GTP cyclohydrolase 1 is the enzyme that catalyzes the first step of tetrahydrobiopterin synthesis. The site considered here was a face of its β-sheet, bordered by a loop and a helical segment, and the binder was a helical protein of 76 residues.

Target sequence: MEKRKPRAAVDQPVRTASCNGYALAEKQPPLQRSRSGEAPSRSWKTAAGGHPLESWKEERTRSEEDNEMNLPGLAAAYTTILSALGEDPQRQGLLKTPWRAATAMQYFTKGYQETITDVLNDAIFDEDHDEMVIVKDIDMFSMCEHHLVPFIGKVHIGYLPNKQVLGLSKLARIVEIYSRRLQVQERLTKQIAVAITEALQPAGVGVVIEATHMCMVMRGVQKMNSKTVTSTMLGVFVKKLIRS

Starting binder: GDEDEEEFLDKLLKLLKKLKDEDVSDDEFKDKAIDFLQKNKKKMKGSLAIIMLQIFIAVMLGDKDKIIEHVEEMKQ

The predicted pose of the binder on its target:
């Protein structure tokens, strides 16, 4: 099946084949300035030429209004799934299951409702120290796009600051935003590393994810306690990655 | 510069081999290695900070033997 994401560019014409949920231009509710008066990082404009770099500023593809509008149809789809699996959707134990499953799926994928920019406002601090920052054991809960079954584990982040650091809770929020999407573990690892790189312009960043994939465990392909491990390292020293 | 890097790596390798000989759990091995990085971050120049990041990644990725092998390779 097609694995390409649709292009979600701001400049793309709005498609209105039906009442859609791609409401562009959330005005700027996240524009809360810090009382420190610190200006936004300027490396954005220098590195990217100021325009095509939108990887971490991508627009939301879903809103709470979309959730409300789509929930009945999503619940109906879950009713269809129950019937196709050979169950009776009218038995008492399943009467509310389509609603609960639809609501839960919207929650598990709520990262489509957020952007990194919304999370990072007022959270970047200037620091004169260049000591490495390590945050380990960040809980991660995601959904594998291959089977729509969870993979769960831990994310570990280390970065070398270049005058800017991010609060620990905001690192966890970056992880949550990307994790709460349909994912592949390798892509999730890279997205987190890229987001930190673009937000803080560190001298280097390393991200490691270790996770158990329930789709493999439940099929007997992977032991319950084994982990799949992925890593991404970005920075001026990337050329030495070959040695590891 | 280079003496500081060599001293750091020698001390780290001594710690890691001791922990392996004591047969500590993988979790304890990783915790102690990370603690060593944190305690020594102020003694190091910028180039050694890159080495520390590489060690952080290796510690989180590997088992005891692979981590030790990686640190030995960095010393050469």
């Amino acid at each position: 099946m097609e694995k390409r994401k649709p292009r979600a560019a701001v400049d793309q014409p709005v498609r209105t084949a039906s009442c859609n949920g791609y409401a562009l231009a959330e005005k700027q509710p996240p524009l809360q300035r810090s009382r420190s008066g610190e200006a936004p990082s300027r490396s954005w404009k220098t590195a990217a030429g100021g325009h095509p770099l939108e990887s971490w500023k991508e627009e939301r593809t879903r809103s709470e209004e979309d959730n409300e509008m789509n929930l009945p149809g999503l619940a109906a789809a879950y009713t269809t799934i129950l019937s196709a699996l050979g169950e009776d959707p009218q038995r008492q134990g399943l009467l509310k299951t389509p609603w609960r499953a639809a609501t839960a799926m919207q929650y598990f994928t709520k990262g489509y409702q957020e952007t990194i920019t919304d999370v990072l406002n007022d959270a970047i601090f200037d620091e004169d120290h260049d000591e490495m920052v390590i945050v380990k054991d960040i809980d991660m809960f995601s959904m594998c796009e291959h089977h729509l079954v969870p993979f769960i584990g831990k994310v570990h982040i280390g970065y070398l600051p270049n005058k800017q650091v991010l609060g620990l809770s905001k690192l966890a929020r970056i992880v949550e935003i990307y994790s709460r999407r349909l994912q592949v573990q390798e892509r999730l690892t890279k997205q987190i590393a890229v987001a930190i790189t673009e937000a803080l312009q560190p001298a280097g960043v390393g991200v490691v994810i270790e996770a158990t994939h329930m789709c493999m465990v439940m099929r007997g392909v992977q032991k319950m306690n084994s982990k799949t491990v992925t890593s991404t390292m970005l920075g001026v020293f990337v050329k030495k990655l070959i040695r590891s | 510069g280079d003496e500081d890097e060599e001293e750091f790596l020698d001390k780290l390798l001594k710690l890691l081999k001791k922990l392996k000989d004591e047969d500590v759990s993988d979790d304890e091995f990783k915790d102690k290695a990370i603690d060593f990085l944190q305690k020594n971050k102020k003694k190091m120049k910028g180039s050694l900070a890159i080495i520390m990041l590489q060690i952080f990644i290796a510690v989180m990725l590997g088992d005891k033997d692979k981590i030790i092998e990686h640190v030995e390779e960095m010393k050469q």

The binder's third helix lay across the sheet, while its second helix reached the target's Glu131, Ile134 and Lys136. Residues numbered above 76 always belong to the target. Each variant was compared with the parent, meaning the best design up to that point. All structures, and whether binding rose or fell, came from computation and were not checked by experiment.

## Variant 1: position 60

Met60→Ala caused a large predicted loss of binding. In the parent, this third-helix methionine rested against the target's His156 and Val208. The variant could not be placed reliably on the target. A lone methyl group probably could not cover the surface that the long, flexible side chain had reached.

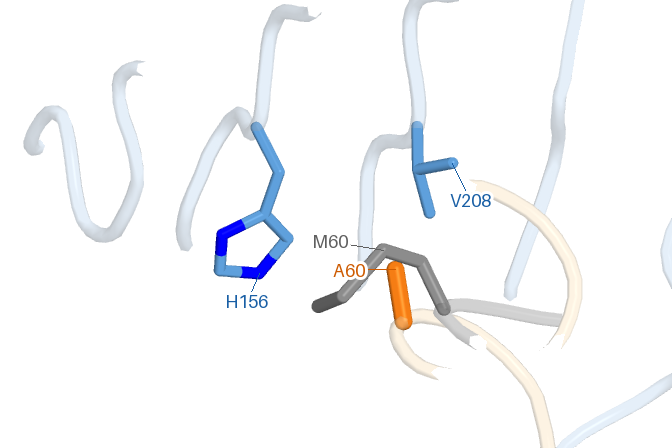
Met60→Ala beside the target's His156 and Val208, with the old side chain gray, the new one orange and target residues blue. Only one of the repeated predictions is pictured each time, with dashes for its possible hydrogen bonds; a bond that most other predictions lack is treated as absent in the text.

## Variant 2: positions 61 and 70

With Leu61→Lys and His70→Phe, predicted affinity was higher, and this variant became the parent. Leu61 had touched the target's Val229 and Ser231; lysine kept both and added Val208, plausibly through the hydrocarbon part of its chain. The binder's Ile34 also gained contact with Lys136. Position 70, in the fourth helix, made no lasting target contact as either residue. The gain could not be assigned to one substitution.

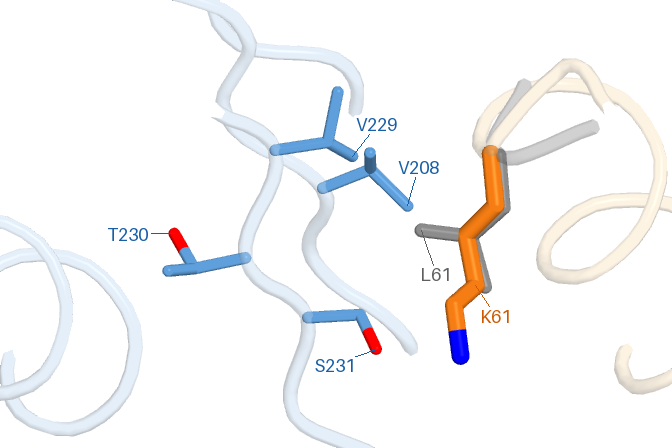
Leu61→Lys with the target's Val208, Val229, Thr230 and Ser231.

## Variant 3: positions 49 and 56

Ala49→Leu with Phe56→His gave a much poorer predicted binder. In the parent, Ala49 met the target's Leu160, and Phe56 lay over Ile134, His156, Ile157 and Gly158. No dependable binding geometry emerged for the variant. Leucine may have crowded its site, or the smaller, more polar histidine may have been a poor substitute for the phenyl ring.

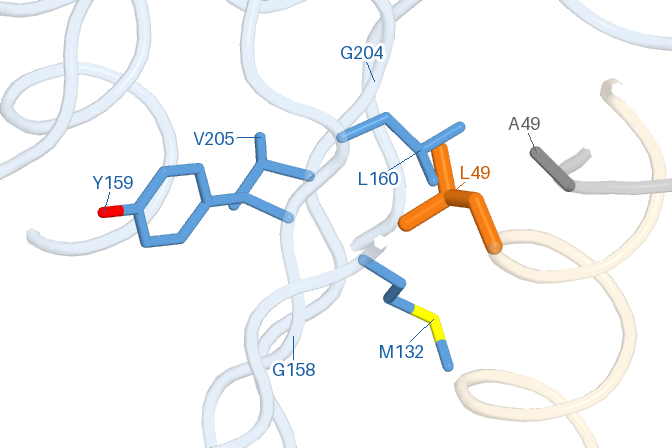
Ala49→Leu, laid onto the parent's pose, near the target's Met132, Leu160 and Gly204.

## Variant 4: positions 34 and 60

Predicted binding was far weaker after Ile34→Val and Met60→Leu. The shorter valine in the second helix kept the target's Lys136 but lost Ile134, as did the binder's Leu37. Leu60 retained His156 and Val208 and added Lys136. Elsewhere, the binder's Asp31 came close to the like-charged Asp137. Thinner packing around Ile134 and charge repulsion may have outweighed the additions, which included a hydrogen bond from Gln38 to the Ile134 backbone.

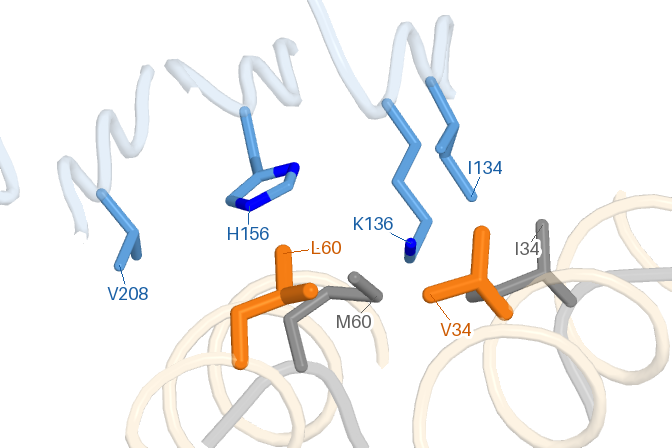
Met60→Leu and Ile34→Val with the target's Ile134, Lys136, His156 and Val208.

## Variant 5: position 53

Leu53→Met lowered predicted affinity. From the middle of the third helix, leucine had touched the target's Met132, Gly158, Leu160, Gly204, Val205 and Met233. Methionine gained Tyr159 but gave up Leu160, Gly204 and Met233. Both side chains are nonpolar, so the difference probably lay in shape, with the forked leucine filling this hollow better than an unbranched chain.

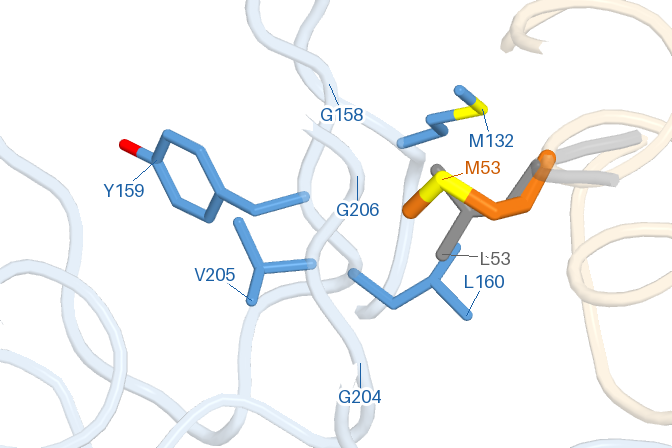
Leu53→Met among the target's Met132, Gly158, Tyr159, Leu160, Gly204 and Val205.

## Variant 6: positions 48 and 61

Leu48→His and Lys61→Leu left predicted binding about the same, and the parent was retained. Neither residue at position 48 held a steady contact with the target. Leu61 kept Val208 and Ser231 but not Val229, and the binder's Leu37 lost Ile134. Unless the substitutions offset each other, the lysine's charge was not essential.

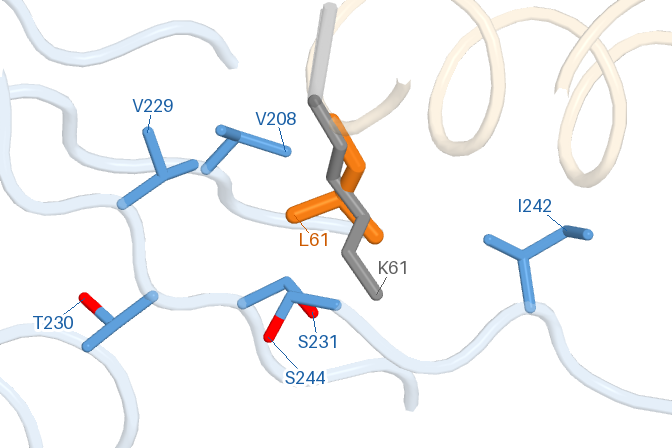
Lys61→Leu near the target's Val208, Val229 and Ser231.

## Variant 7: positions 54 and 56

The variant carrying Gln54→Glu and Phe56→Leu was expected to be a much weaker binder. Its position on the target was uncertain. The parent's Gln54 had lain against the target's Met233 and Leu241, nonpolar neighbors that offer a carboxylate little compensation for lost water. Leucine at 56 lacked the broad, flat face that phenylalanine had presented to the sheet. Either change could have been responsible.

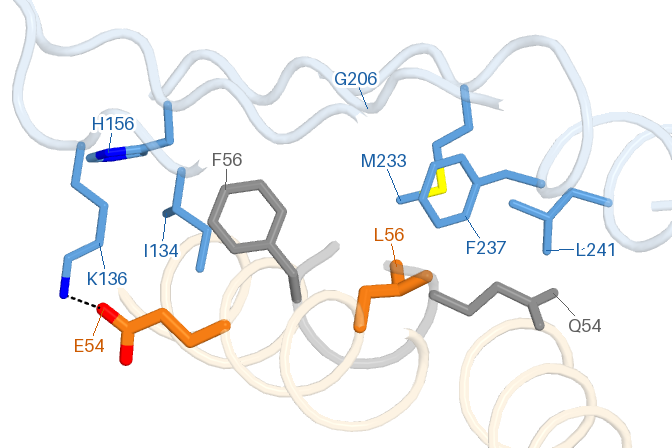
Phe56→Leu and Gln54→Glu with the target's Ile134, His156, Met233, Phe237 and Leu241.

## Variant 8: position 57

Ile57→Val produced a predicted gain and was carried forward. Isoleucine had contacted the target's Gly206 and Val208; valine kept both and also reached Met233. That a smaller side chain gained a neighbor suggested a close fit, in which removing one carbon let the third helix settle more comfortably on the sheet.

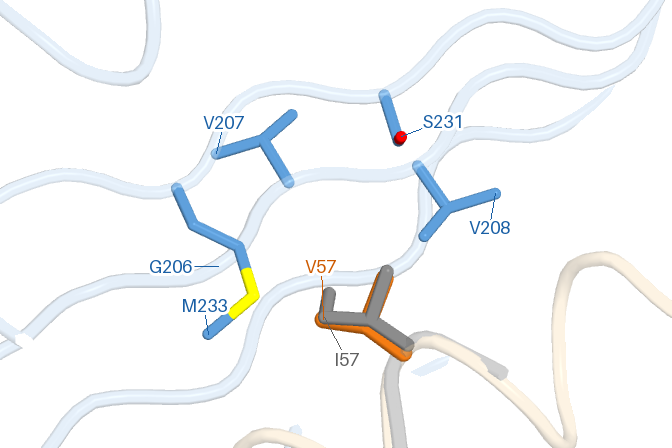
Ile57→Val beside the target's Gly206, Val208 and Met233.

## Variant 9: positions 49 and 50

Predicted affinity was essentially unchanged by Ala49→Gly and Ile50→Glu, so neither was adopted. Glycine only grazed the target's Leu160, against which alanine had rested. Ile50 had made marginal contact with Leu160, Phe237 and Val238, whereas glutamate settled against Val236. A small cost at one position may have canceled a small benefit at the other, or both may have been neutral.

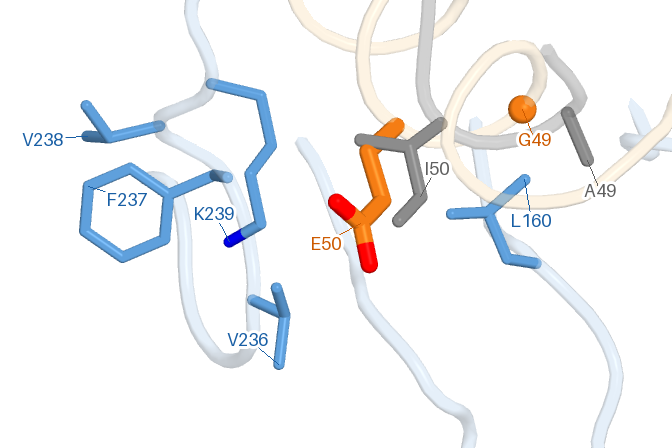
Ile50→Glu and Ala49→Gly near the target's Leu160, Val236, Phe237 and Val238.

## Variant 10: positions 53 and 56

Leu53→Phe together with Phe56→Glu led to a large predicted loss. The binder shifted on the target. Phe53 left Leu160, Gly204 and Val205 for Ile157, Gly206, Val208 and Phe237, while Glu56 abandoned the phenylalanine's contacts and formed a salt bridge with Lys136. The second helix lost its Asp31–Lys136 salt bridge and the contacts of Ile34 with Ile134 and Lys41 with Glu131. The new ion pair apparently could not repay the disrupted packing.

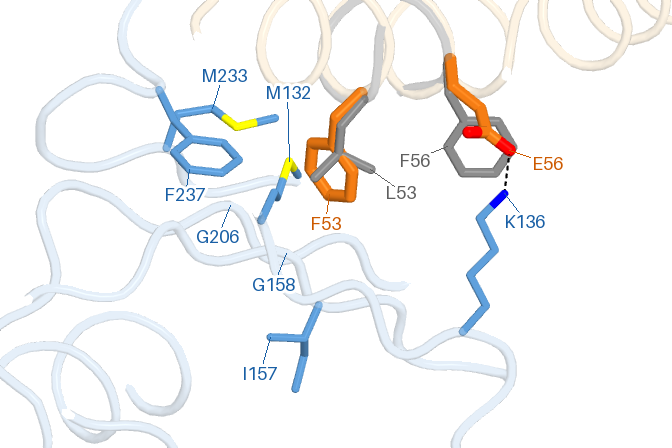
Leu53→Phe and Phe56→Glu, with the old binder laid onto the new pose, near the target's Met132, Lys136, Gly158 and Met233.

## Variant 11: positions 48 and 61

Leu48→His and Lys61→Leu, now applied to the parent containing Val57, made no appreciable difference to predicted binding and were not kept. Position 48 again had no stable target partner. Leu61 only brushed the target's Val208, Val229 and Ser231, while the binder's Gln38 gained Ile134. Close packing at 61 therefore seemed of modest importance.

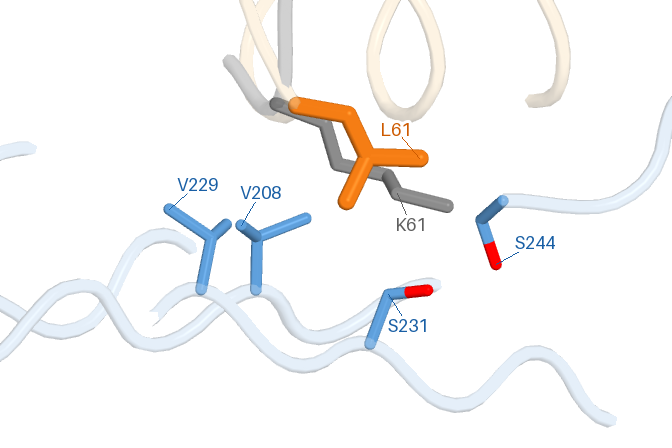
Lys61→Leu with the target's Val208, Val229, Ser231 and Ser244.

## Variant 12: positions 56 and 73

Phe56→Asp with Glu73→Leu sharply reduced predicted affinity. The modelling yielded no trustworthy complex. Glu73, in the fourth helix, had made only glancing contact with the target's Arg243, whereas Phe56 had covered Ile134 and His156 through Gly158. A short, charged side chain on that patch was the likelier cause, although it was not tested alone.

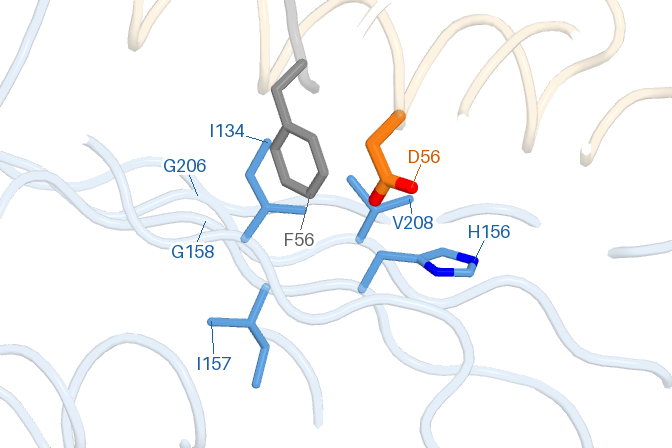
Phe56→Asp, laid onto the parent's pose, over the target's Ile134, His156, Ile157 and Gly158.

## Variant 13: position 60

Met60→Arg made a far poorer predicted binder. Arginine preserved methionine's contacts with the target's His156 and Val208, and added a hydrogen bond to His156 and a salt bridge with Glu210. These contacts did not explain the loss. One possibility was that fitting and partly desolvating the bulky charged group cost more than the new bonds returned.

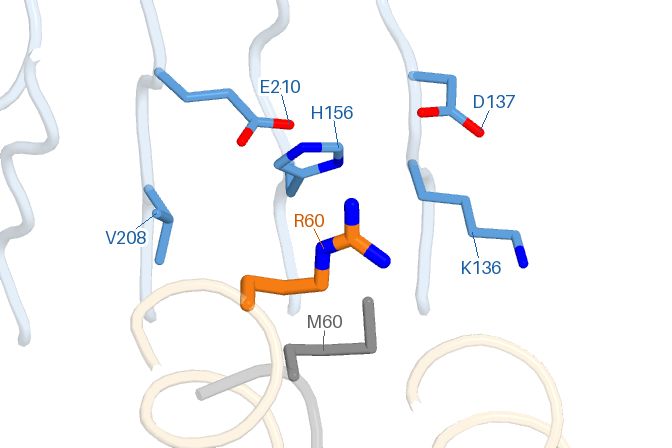
Met60→Arg with the target's Lys136, His156, Val208 and Glu210.

## Variant 14: positions 50 and 67

Predicted binding was stronger with Ile50→Glu and Ile67→Thr, and both passed into the new parent. In place of isoleucine's marginal contacts, Glu50 lay against the target's Phe237 and Val238 and hydrogen-bonded to the Val238 backbone, something a hydrocarbon side chain cannot do. The binder's Leu53 gained Phe237, and Gln38 gained Ile134. Position 67, in the fourth helix, had no persistent target contact before or after. Glu50 offered the more visible explanation, but its earlier pairing with Gly49 had been neutral, so a contribution from Thr67 remained possible.

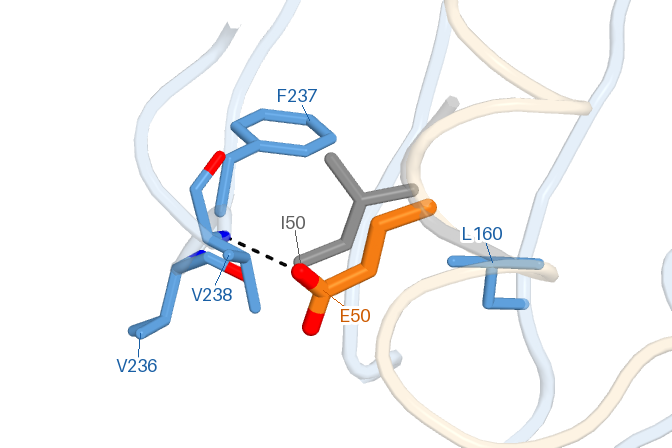
Ile50→Glu near the target's Leu160, Val236, Phe237 and Val238.

## Variant 15: positions 53 and 56

A large predicted loss followed Leu53→Glu and Phe56→Leu. The variant found no well-defined placement. Glutamate put a charge where leucine had been surrounded by nonpolar target residues such as Met132, Leu160 and Met233, and the second substitution removed the ring lying over Ile134 and His156. Both plausibly undermined the center of the interface.

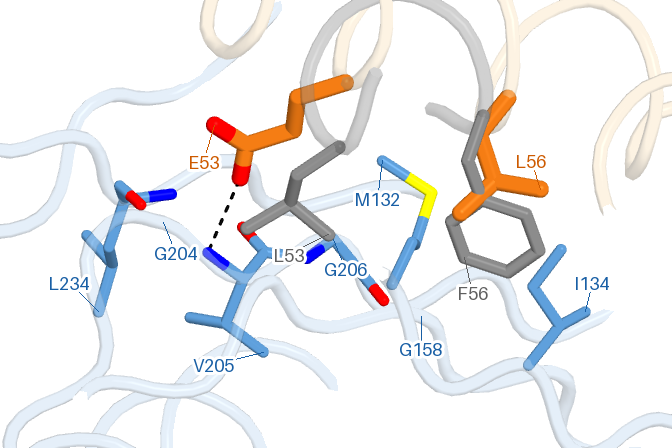
Leu53→Glu and Phe56→Leu with the target's Met132, Ile134, Gly158, Gly204 and Val205.

## Variant 16: position 48

With Leu48→Ala, the design was expected to be a stronger binder, and it replaced the parent. Neither side chain at this third-helix position touched the target consistently, though the binder's nearby Glu50 gained contact with Val236. Direct contacts thus gave no explanation. The small, helix-favoring alanine may have acted indirectly, through the shape or stability of the helix.

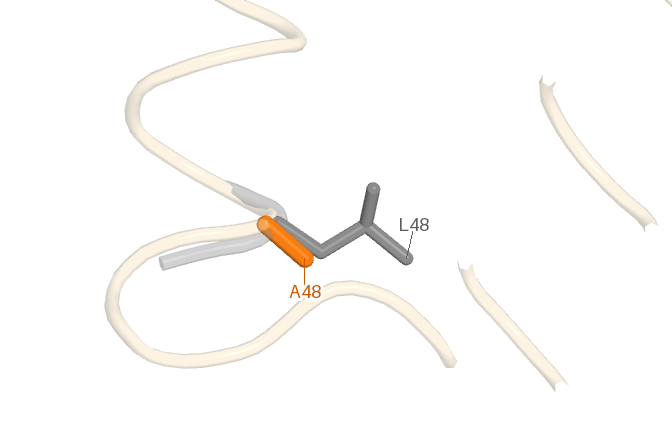
Leu48→Ala, with no target residue close enough to be drawn.

## Variant 17: positions 34 and 41

Ile34→Tyr and Lys41→Phe, both in the second helix, weakened predicted binding. Tyr34 kept the target's Ile134 and Lys136 and added a hydrogen bond to the Ile134 backbone. Phe41 touched Glu131 and Met132 but could not make lysine's hydrogen bond to the Met132 backbone, and the binder's Ala49 lost Leu160. Removing a positive charge beside an acidic loop may have mattered, as may the bulk of the two rings.

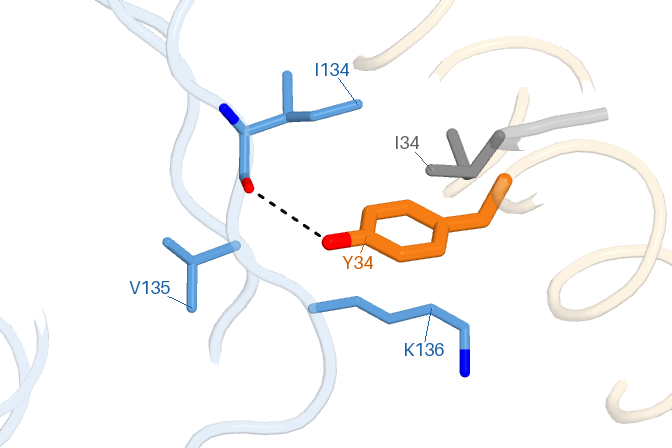
Ile34→Tyr beside the target's Ile134, Val135 and Lys136.

## Variant 18: positions 53 and 61

After Leu53→Phe and Lys61→Glu, predicted affinity was much lower. Phe53 kept most of leucine's neighbors, exchanging the target's Phe237 for Gly206. Glu61 retained lysine's contacts and hydrogen-bonded to Ser231. The binder's Lys42, Glu50 and Met52 lost Glu131, Val236 and Met132, respectively, although Lys45 gained Asp130 and Phe56 gained Met132. The larger ring may have disturbed the helix's seating, but the charge reversal could also have contributed.

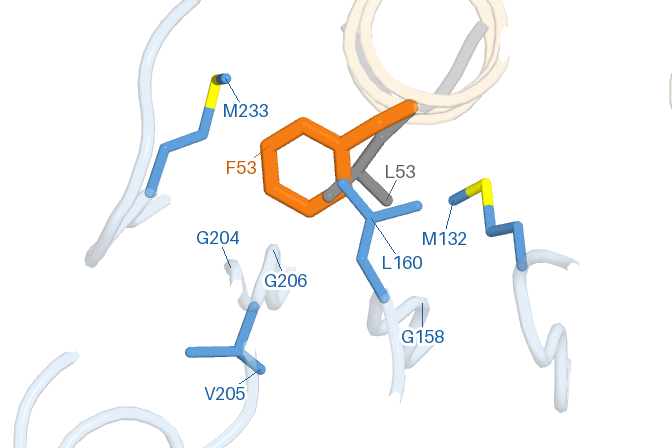
Leu53→Phe among the target's Met132, Gly158, Leu160, Gly206 and Met233.

## The final design

The best design was variant 16, which carried Leu48→Ala, Ile50→Glu, Ile57→Val, Leu61→Lys, Ile67→Thr and His70→Phe. Its predicted binding was far stronger than that of the starting binder, and its interface was modelled with confidence.

Final binder: GDEDEEEFLDKLLKLLKKLKDEDVSDDEFKDKAIDFLQKNKKKMKGSAAEIMLQIFVAVMKGDKDKTIEFVEEMKQ

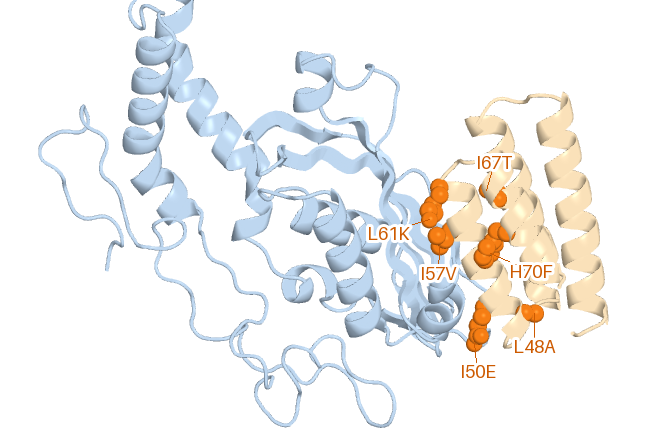
The whole final complex, with the target pale blue, the binder pale orange and the side chains that differ from the start as orange spheres.

## What the target wants from a binder

The predictions favored a closely fitted, nonpolar face on the binder's third helix. They preferred a branched leucine at 53 in the hollow by the target's Met132, Leu160 and Met233, a phenyl ring at 56 over Ile134 and His156, a compact valine at 57 against Gly206 and Val208, and a flexible methionine at 60 beside His156 and Val208. Every variant that replaced Leu53, Phe56 or Met60 was a poorer predicted binder, although Phe56 was never changed alone.

The margins accepted more polar chemistry. The favored design had glutamate at 50 beside the target's helical segment, lysine at 61, where leucine also appeared acceptable, and small alanines at 48 and 49. Its second helix held Ile34 against Ile134 and set complementary charges along the rim: Lys30 with the target's Glu210, Asp31 with Lys136, Lys45 with Asp130, and Lys41 and Lys42 beside Glu131. Most of these rim positions were not varied.

The predictions argued against charge or extra bulk at the center of the interface, and against shrinking the side chains at 56 and 60. Added hydrogen bonds and salt bridges did not rescue variants that altered these central residues.